# A minibinder for an Agromyces PKD domain-containing protein

The target is a PKD domain-containing protein from Agromyces.

Target sequence: MPENCSPLNAALCATEPTPPEDPAAPAPSVTVTLRDIASFIPAKPGNEMEPGGWAVEDLPANFVAEASAQVVSGTLLGRPADVRFTPVAFRWRHSDGGVVESGAPGETWAALGQREFTPTGTSHVYAESGEYTVTLEAVLRAEYRFGGSGWRSIAGTLAVAGDPQRVLVGEFDTVLTNGDCNANPSGPGC

Starting binder: MLRIRFRYGGESVDLDIAPSDDGVREVTAELPLPDEPDAYLEITVRVDFRPGDFVFRFSVEKLPR

Co-folded model of the target and the binder:
């Protein structure tokens, strides 16, 4: 009922019919929310690790998100619709307690022109040897359209987590020896 | 002799690589995982010997037994 509608003035109330079911109707007081698009399921993001699946204790490991804009078709408020999800931020959650946030997906060391095992905007350092997990979340904004209309924004963002990935963290050391340790067991590095 | 020592989970393994004037040498070793007897780590070290220098690449993979 309109706010000015009163039980004592039924004539004003009688003129508020069910809004027209017009697919081309202007965007009235109805606001599409993230809850309204819950049935539109965005794909999980990918996460690339450098090195692949392992890291060196106390040296950076590099993480690069794989996510792009995607369109999902479905039914929105009883009508055929498309929802477009666009990544706007990324979070890497590491099981050592580290959280790395970035507005960008990151890039490989090679693409950055950096040496391996150097810091990046999406890198992480594990301080202890062991087995860890990393989970990437992509933070998405959403837009919708009915039929061939233009895209309309939906307020807010949603996060989509990828699968947890293992990271094996070990320690490498190098030494030189004077010869074969079998021949000289007490030599340097033996 | 060049020795690479890898440590993980209280275990250690050494990979020994004979020096060369040039060319690539690759050595692989297995590290047991006492807390996971159905798996092990495979460590590969590749060394590219160059005049006056050498370049390392490492890889580690957990594999089933």
């Amino acid at each position: 009922m309109p706010e000015n509608c009163s039980p004592l003035n039924a004539a004003l109330c009688a003129t508020e019919p069910t809004p027209p079911e017009d697919p081309a109707a202007p965007a009235p007081s109805v606001t599409v929310t993230l809850r309204d698009i819950a049935s539109f399921i965005p794909a999980k993001p990918g996460n690339e690790m450098e090195p692949g699946g392992w890291a060196v204790e106390d040296l950076p490991a590099n993480f690069v998100a794989e996510a792009s804009a995607q369109v999902v078709s479905g039914t929105l408020l009883g009508r055929p619709a498309d929802v477009r999800f666009t990544p706007v931020a990324f979070r890497w959650r590491h099981s050592d307690g580290g959280v790395v946030e970035s507005g960008a997906p990151g890039e490989t060391w090679a693409a950055l022109g950096q040496r391996e095992f150097t810091p990046t905007g999406t890198s992480h350092v594990y301080a202890e040897s062991g087995e860890y997990t990393v989970t990437l979340e992509a933070v998405l904004r959403a837009e919708y359209r009915f039929g061939g209309s233009g895209w309309r924004s939906i307020a807010g963002t949603l996060a989509v987590a990828g699968d947890p990935q293992r990271v094996l963290v070990g320690e490498f050391d190098t030494v030189l020896t004077n010869g074969d340790c079998n021949a000289n067991p007490s030599g340097p590095g033996c | 002799m060049l020795r690479i020592r890898f440590r993980y989970g209280g275990e250690s393994v050494d990979l020994d690589i004979a020096p060369s004037d040039d060319g690539v040498r690759e050595v692989t070793a297995e590290l047991p995982l006492p807390d996971e007897p159905d798996a092990y780590l495979e460590i590969t070290v590749r060394v590219d010997f160059r005049p006056g220098d050498f370049v390392f690449r490492f890889s580690v993979e957990k594999l089933p037994r």

Every structure and outcome here is a computational prediction, with nothing measured in a lab.

## The binder's loops and aromatic side chains

Binder alanine 18 sits in a loop with no lasting target contact. Is changing it to proline a help, a hindrance, or neither for predicted binding?

Neither, really, so the starting design remains the current lead. Pro18 also stays clear of the target, which probably explains the indifference.

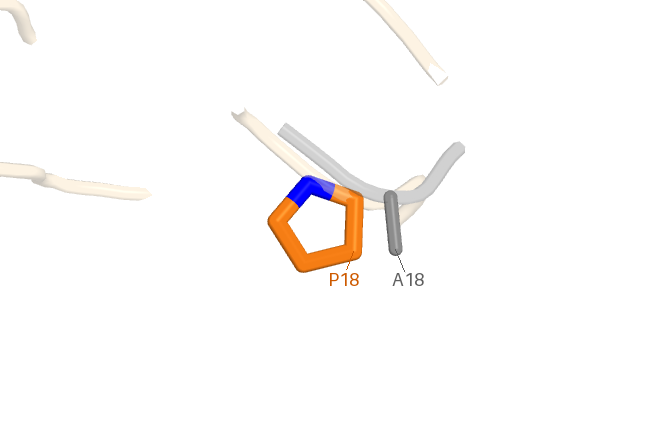
Alanine 18 to proline, with the old side chain gray and the new one orange; target residues, blue in other close-ups, are too distant to appear. Dashes in these pictures mark polar contacts in a single prediction; a bond that most other predictions lack is treated as absent in the text.

Binder Tyr8, in the first strand, rests on target Gly130 and Val169, while Phe58, in the fifth, meets target Trp54 and Phe172. Does changing tyrosine 8 to asparagine and phenylalanine 58 to tryptophan raise, lower, or preserve predicted binding?

It lowers it, and both changes are dropped. The variant cannot be placed reliably on the target. Lost ring packing at 8 or crowding at 58 could be responsible.

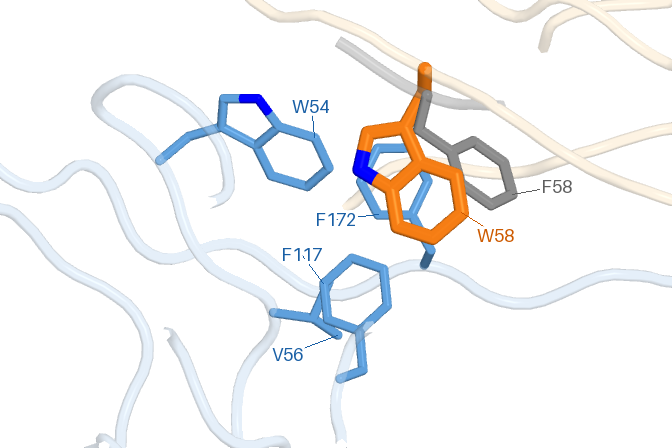
Phenylalanine 58 to tryptophan, overlaid on the earlier pose, with target Trp54, Val56, Phe117 and Phe172.

Binder Gly9, in a loop, has no consistent partner on the target. True or false: changing glycine 9 to arginine leaves predicted binding about equal?

False; the variant is predicted to bind better and becomes the current lead. Arg9 lies against target Gly130, and its backbone hydrogen-bonds to target Ser129. It forms no salt bridge, so reach may matter more than charge.

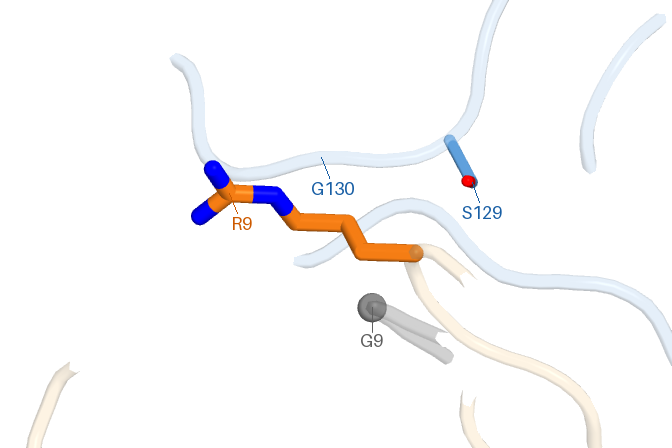
Glycine 9 to arginine, beside target Ser129 and Gly130.

The next step changes binder arginine 9 to tyrosine, at that same contact, and leucine 41 to valine, where the fourth strand touches target Leu168. Is this a help, a hindrance, or neither?

A hindrance to predicted binding, so the current lead stays. Tyr9 still meets target Gly130 but trades the Ser129 bond for one to the target's Glu131 backbone. Val41 keeps target Leu168, which binder Tyr8 now also touches, while binder Lys62 leaves target Arg166. These shifts single out neither change.

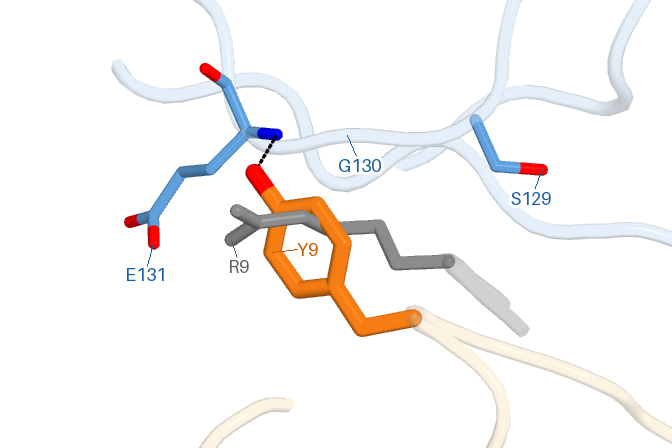
Arginine 9 to tyrosine, with target Ser129, Gly130 and Glu131.

Binder Phe6, in the first strand, covers target Gly170 and Phe172, and Val60, in the fifth, nestles among target Trp54, Leu168 and Phe172. Does changing phenylalanine 6 to asparagine and valine 60 to phenylalanine raise, lower, or preserve modelled binding?

It lowers it sharply, and neither change is kept. No dependable bound arrangement emerges. This hydrophobic patch may object to a polar group at 6, extra bulk at 60, or both.

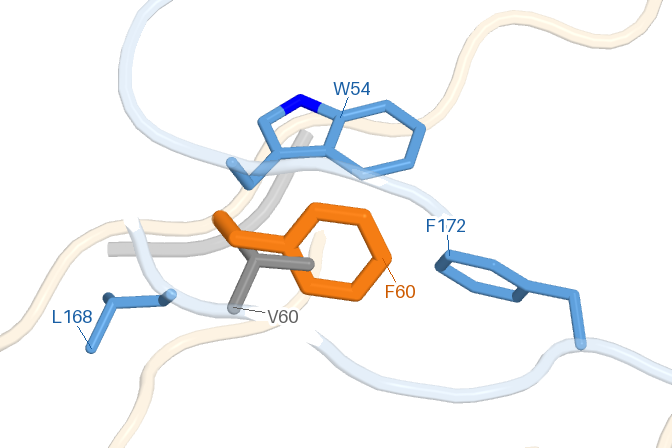
Valine 60 to phenylalanine, overlaid on the earlier pose, with target Trp54, Leu168 and Phe172.

## Around target Gly130

Binder Tyr8 touches target Gly130 and Val169 and hydrogen-bonds to the Glu131 backbone, while Arg9 meets target Ser129 and Gly130. True or false: changing tyrosine 8 to phenylalanine and arginine 9 to glycine gives about equal predicted binding?

True, and the current lead stands. Phe8 loses the hydrogen bond but adds target Leu168, Gly9 only grazes target Ser129, and binder Arg3 gains contact with target Val175. Since glycine alone ranks below arginine, Phe8 may be compensating through hydrophobic packing.

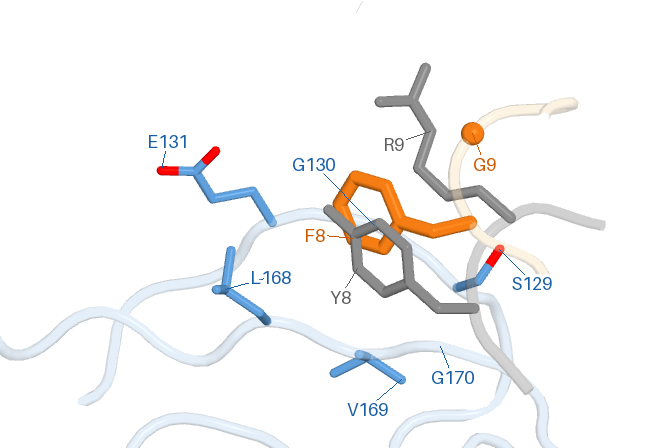
Tyrosine 8 to phenylalanine and arginine 9 to glycine, with target Ser129 to Glu131 and Leu168 to Gly170.

What about changing binder arginine 9 to alanine, shortening the residue that meets target Ser129 and Gly130: a help, a hindrance, or neither?

A hindrance in the prediction, so Arg9 stays. Ala9 holds neither contact, probably because a methyl group reaches too little surface. Binder Tyr8 picks up target Leu168, while binder Lys62 loses its packing against target Arg166.

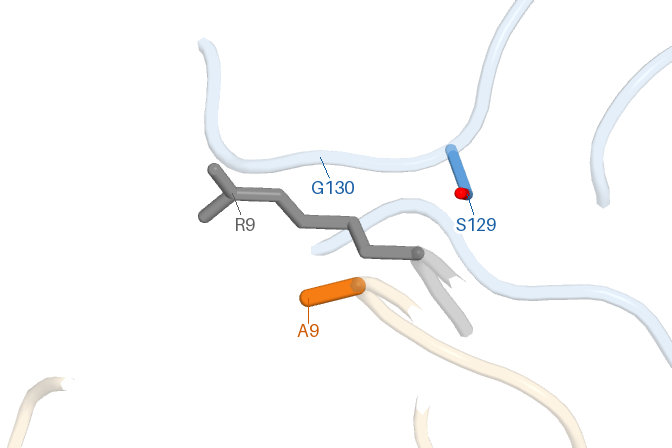
Arginine 9 to alanine, near target Ser129 and Gly130.

Does changing binder tyrosine 8 to serine, replacing the residue that meets target Gly130, Glu131 and Val169, raise, lower, or preserve expected binding?

It lowers it greatly, and Tyr8 is retained. The binder's placement becomes uncertain. Serine offers a hydroxyl without a ring, which suggests that the ring's reach and surface are what count.

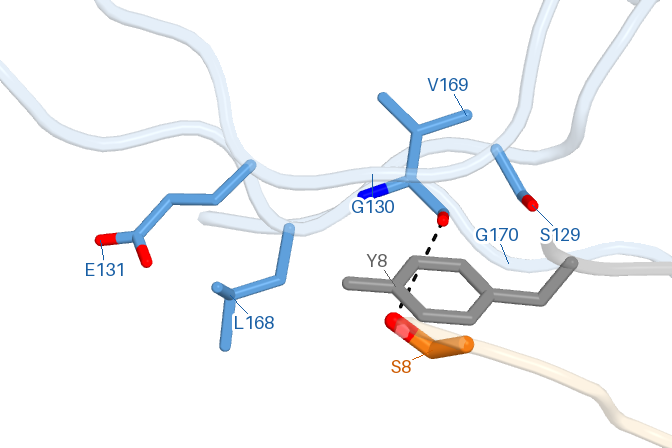
Tyrosine 8 to serine, with target Ser129 to Glu131 and Leu168 to Gly170.

True or false: changing binder arginine 9 to leucine, at the contact with target Ser129 and Gly130, leaves computed binding about equal?

True, so the current lead keeps Arg9. Leu9 lacks the hydrogen bond but still leans on target Gly130. A sufficiently long aliphatic side chain apparently serves without a charge.

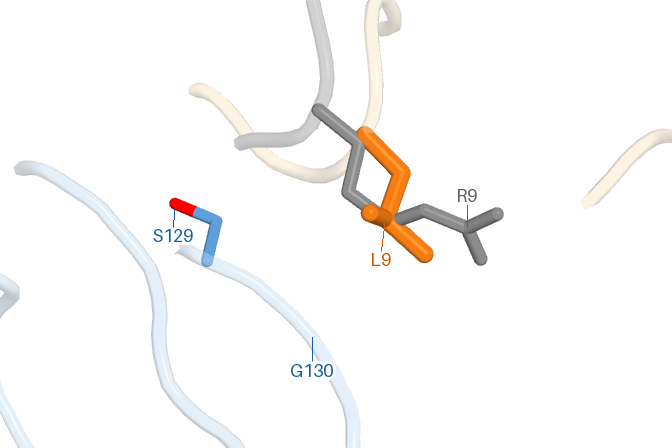
Arginine 9 to leucine, next to target Ser129 and Gly130.

## Along the binder's first and fifth strands

Binder Ile4, in the first strand, touches target Phe172 and Thr174, while binder Phe54, in a loop, has no stable contact. Is changing isoleucine 4 to valine and phenylalanine 54 to tyrosine a help, a hindrance, or neither?

A help to predicted binding, and both changes enter the current lead. Val4 keeps the same partners, and Tyr54 just brushes target Leu176. The contacts do not explain the gain or show which change supplies it.

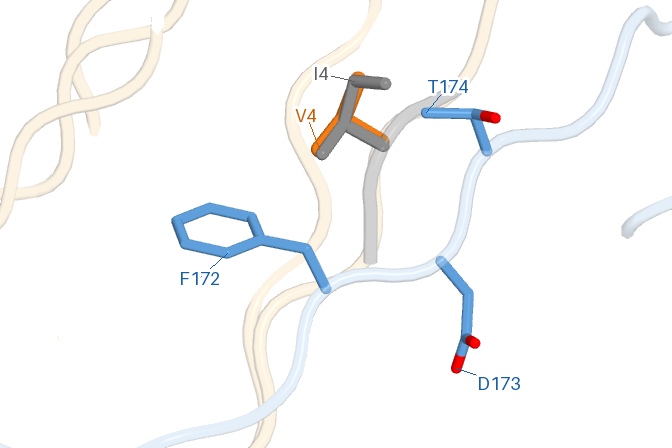
Isoleucine 4 to valine, with target Phe172, Asp173 and Thr174.

Binder Lys62, in the fifth strand, forms a salt bridge with target Glu131 and lies against the like-charged target Arg166. Does changing lysine 62 to arginine, along with arginine 9 to proline beside target Ser129 and Gly130, raise, lower, or preserve predicted binding?

It lowers it steeply, and the pair is discarded. Arg62 has no lasting contact, Pro9 keeps only target Gly130, and binder Val60 loses target Leu168. The missing salt bridge and proline's constrained backbone could each contribute.

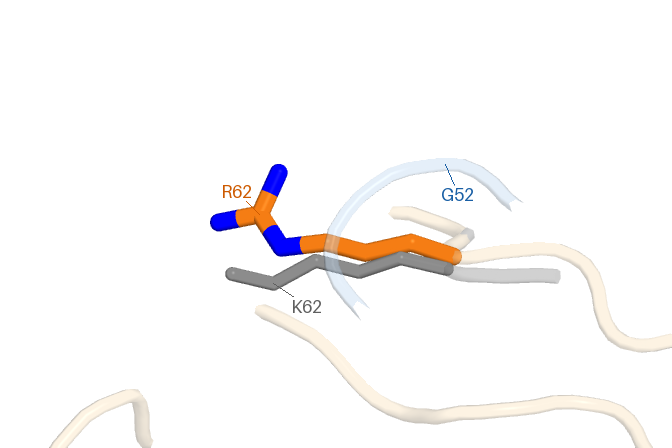
Lysine 62 to arginine, with the old binder overlaid on the new pose and target Gly52 drawn.

Binder Val60 sits among target Trp54, Leu168 and Phe172. True or false: changing valine 60 to tyrosine leaves modelled binding about equal?

False; the variant is predicted to bind far worse, so Val60 stays. Yet Tyr60 keeps those partners, adds target Val169 and Gly170, and hydrogen-bonds to the target backbone at Ala55, Leu168 and Gly170. Binder Ser59 also reaches target Trp54. Added contacts do not explain a loss, though the large ring may strain a site that suits valine.

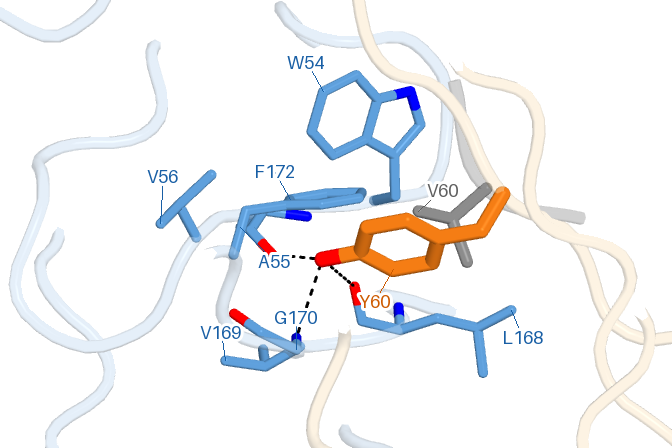
Valine 60 to tyrosine, amid target Trp54 to Val56, Leu168 to Gly170, and Phe172.

Binder Leu2, in the first strand, touches target Leu176, and Lys62 meets target Glu131 and Arg166. Is changing leucine 2 to arginine and lysine 62 to isoleucine a help, a hindrance, or neither?

A large hindrance to predicted binding, and neither is carried forward. The modelled complex is too uncertain to read. Isoleucine cannot form the salt bridge, and arginine brings charge to a hydrophobic contact, so either could be costly.

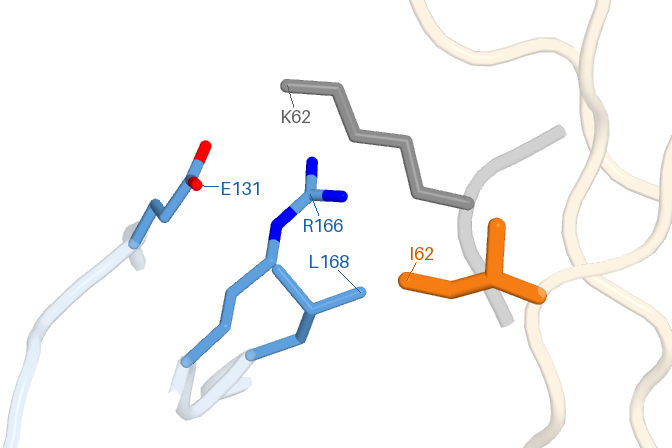
Lysine 62 to isoleucine, with target Glu131, Arg166 and Leu168.

Binder Phe56, in the fifth strand, only skims target Thr174 in the current lead. Does changing phenylalanine 56 to glutamine raise, lower, or preserve expected binding?

It raises it, making this variant the current lead. Gln56 touches target Thr174 just as lightly, so the contacts offer no explanation. A polar side chain may simply suit a position with so little packing against the target.

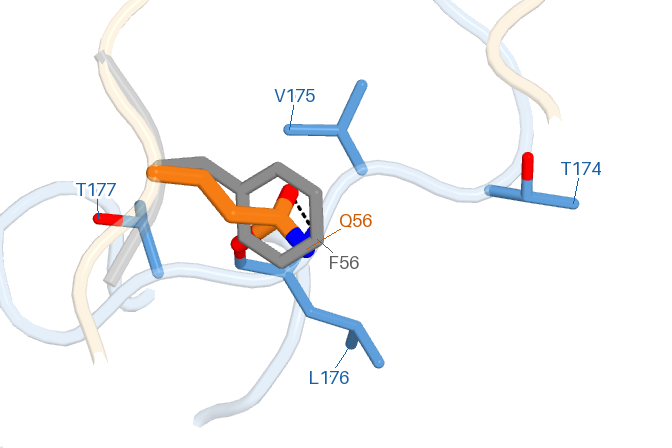
Phenylalanine 56 to glutamine, with the old binder overlaid on the new pose, beside target Thr174 to Thr177.

Its neighbour, binder Arg57, forms a salt bridge with target Glu116. True or false: changing arginine 57 to proline leaves predicted binding about equal?

False; predicted binding is far worse, and Arg57 stays. Pro57 makes no steady contact. Binder Tyr8 and Arg9 lose their hydrogen bonds to the target, and Leu41 leaves target Leu168, although binder Met1 and Arg3 gain contacts with target Thr177 and Gly189, respectively. Besides removing the charge pair, proline probably distorts the strand.

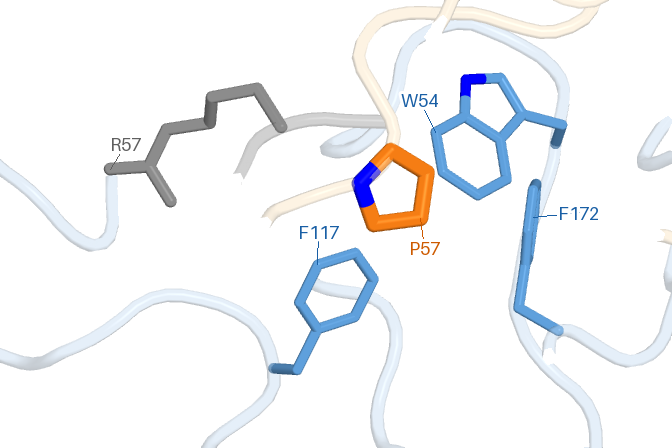
Arginine 57 to proline, with the old binder overlaid on the new pose, near target Trp54, Phe117 and Phe172.

Binder Tyr8 still rests on target Gly130 and Val169 and bonds to the Glu131 backbone. Is changing tyrosine 8 to isoleucine a help, a hindrance, or neither?

A hindrance to computed binding, so Tyr8 remains. Ile8 keeps both packing partners but loses the hydrogen bond. Phenylalanine seems to manage without that bond, so a flat ring probably fits here better than a branched chain.

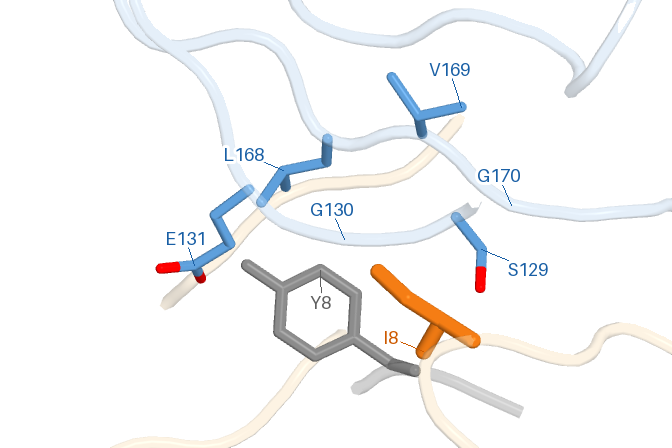
Tyrosine 8 to isoleucine, with target Ser129 to Glu131 and Leu168 to Gly170.

## The whole interface

The best design overall carries glycine 9 to arginine, isoleucine 4 to valine, phenylalanine 54 to tyrosine and phenylalanine 56 to glutamine. It is predicted to bind far better than the start, with a confidently modelled interface.

Final binder: MLRVRFRYRGESVDLDIAPSDDGVREVTAELPLPDEPDAYLEITVRVDFRPGDYVQRFSVEKLPR

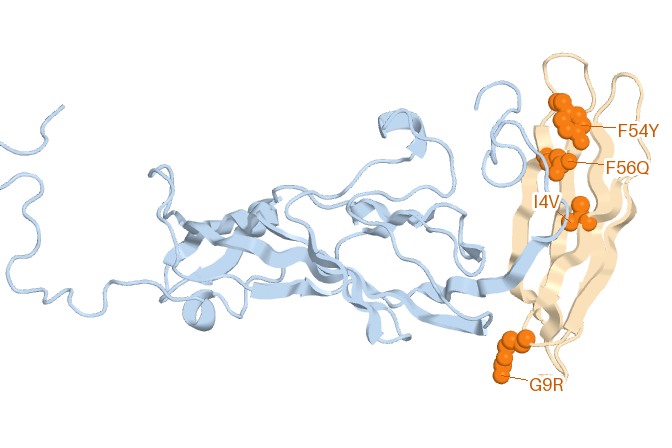
The final complex, with the target pale blue, the binder pale orange and side chains that differ from the start as orange spheres.

The predictions favor a binder that pairs strand to strand with the target, through backbone hydrogen bonds from binder Arg5 and Arg7 to target Asp173 and Glu171. Alongside, hydrophobic binder residues Val4, Phe6, Leu41, Ile43, Phe58 and Val60 cover the target patch of Trp54, Leu168 and Phe172. Positive charges at binder 57 and 62 meet target Glu116 and Glu131.

On the binder, they also favor an aromatic ring at 8, arginine or leucine at 9, compact valine at 60 and glutamine over phenylalanine at 56. They disfavor serine or isoleucine at 8, alanine at 9, proline at 57 and a bulky ring at 60. Replacing Phe6, Phe58 or Lys62 also looks risky, though that evidence comes only from paired changes.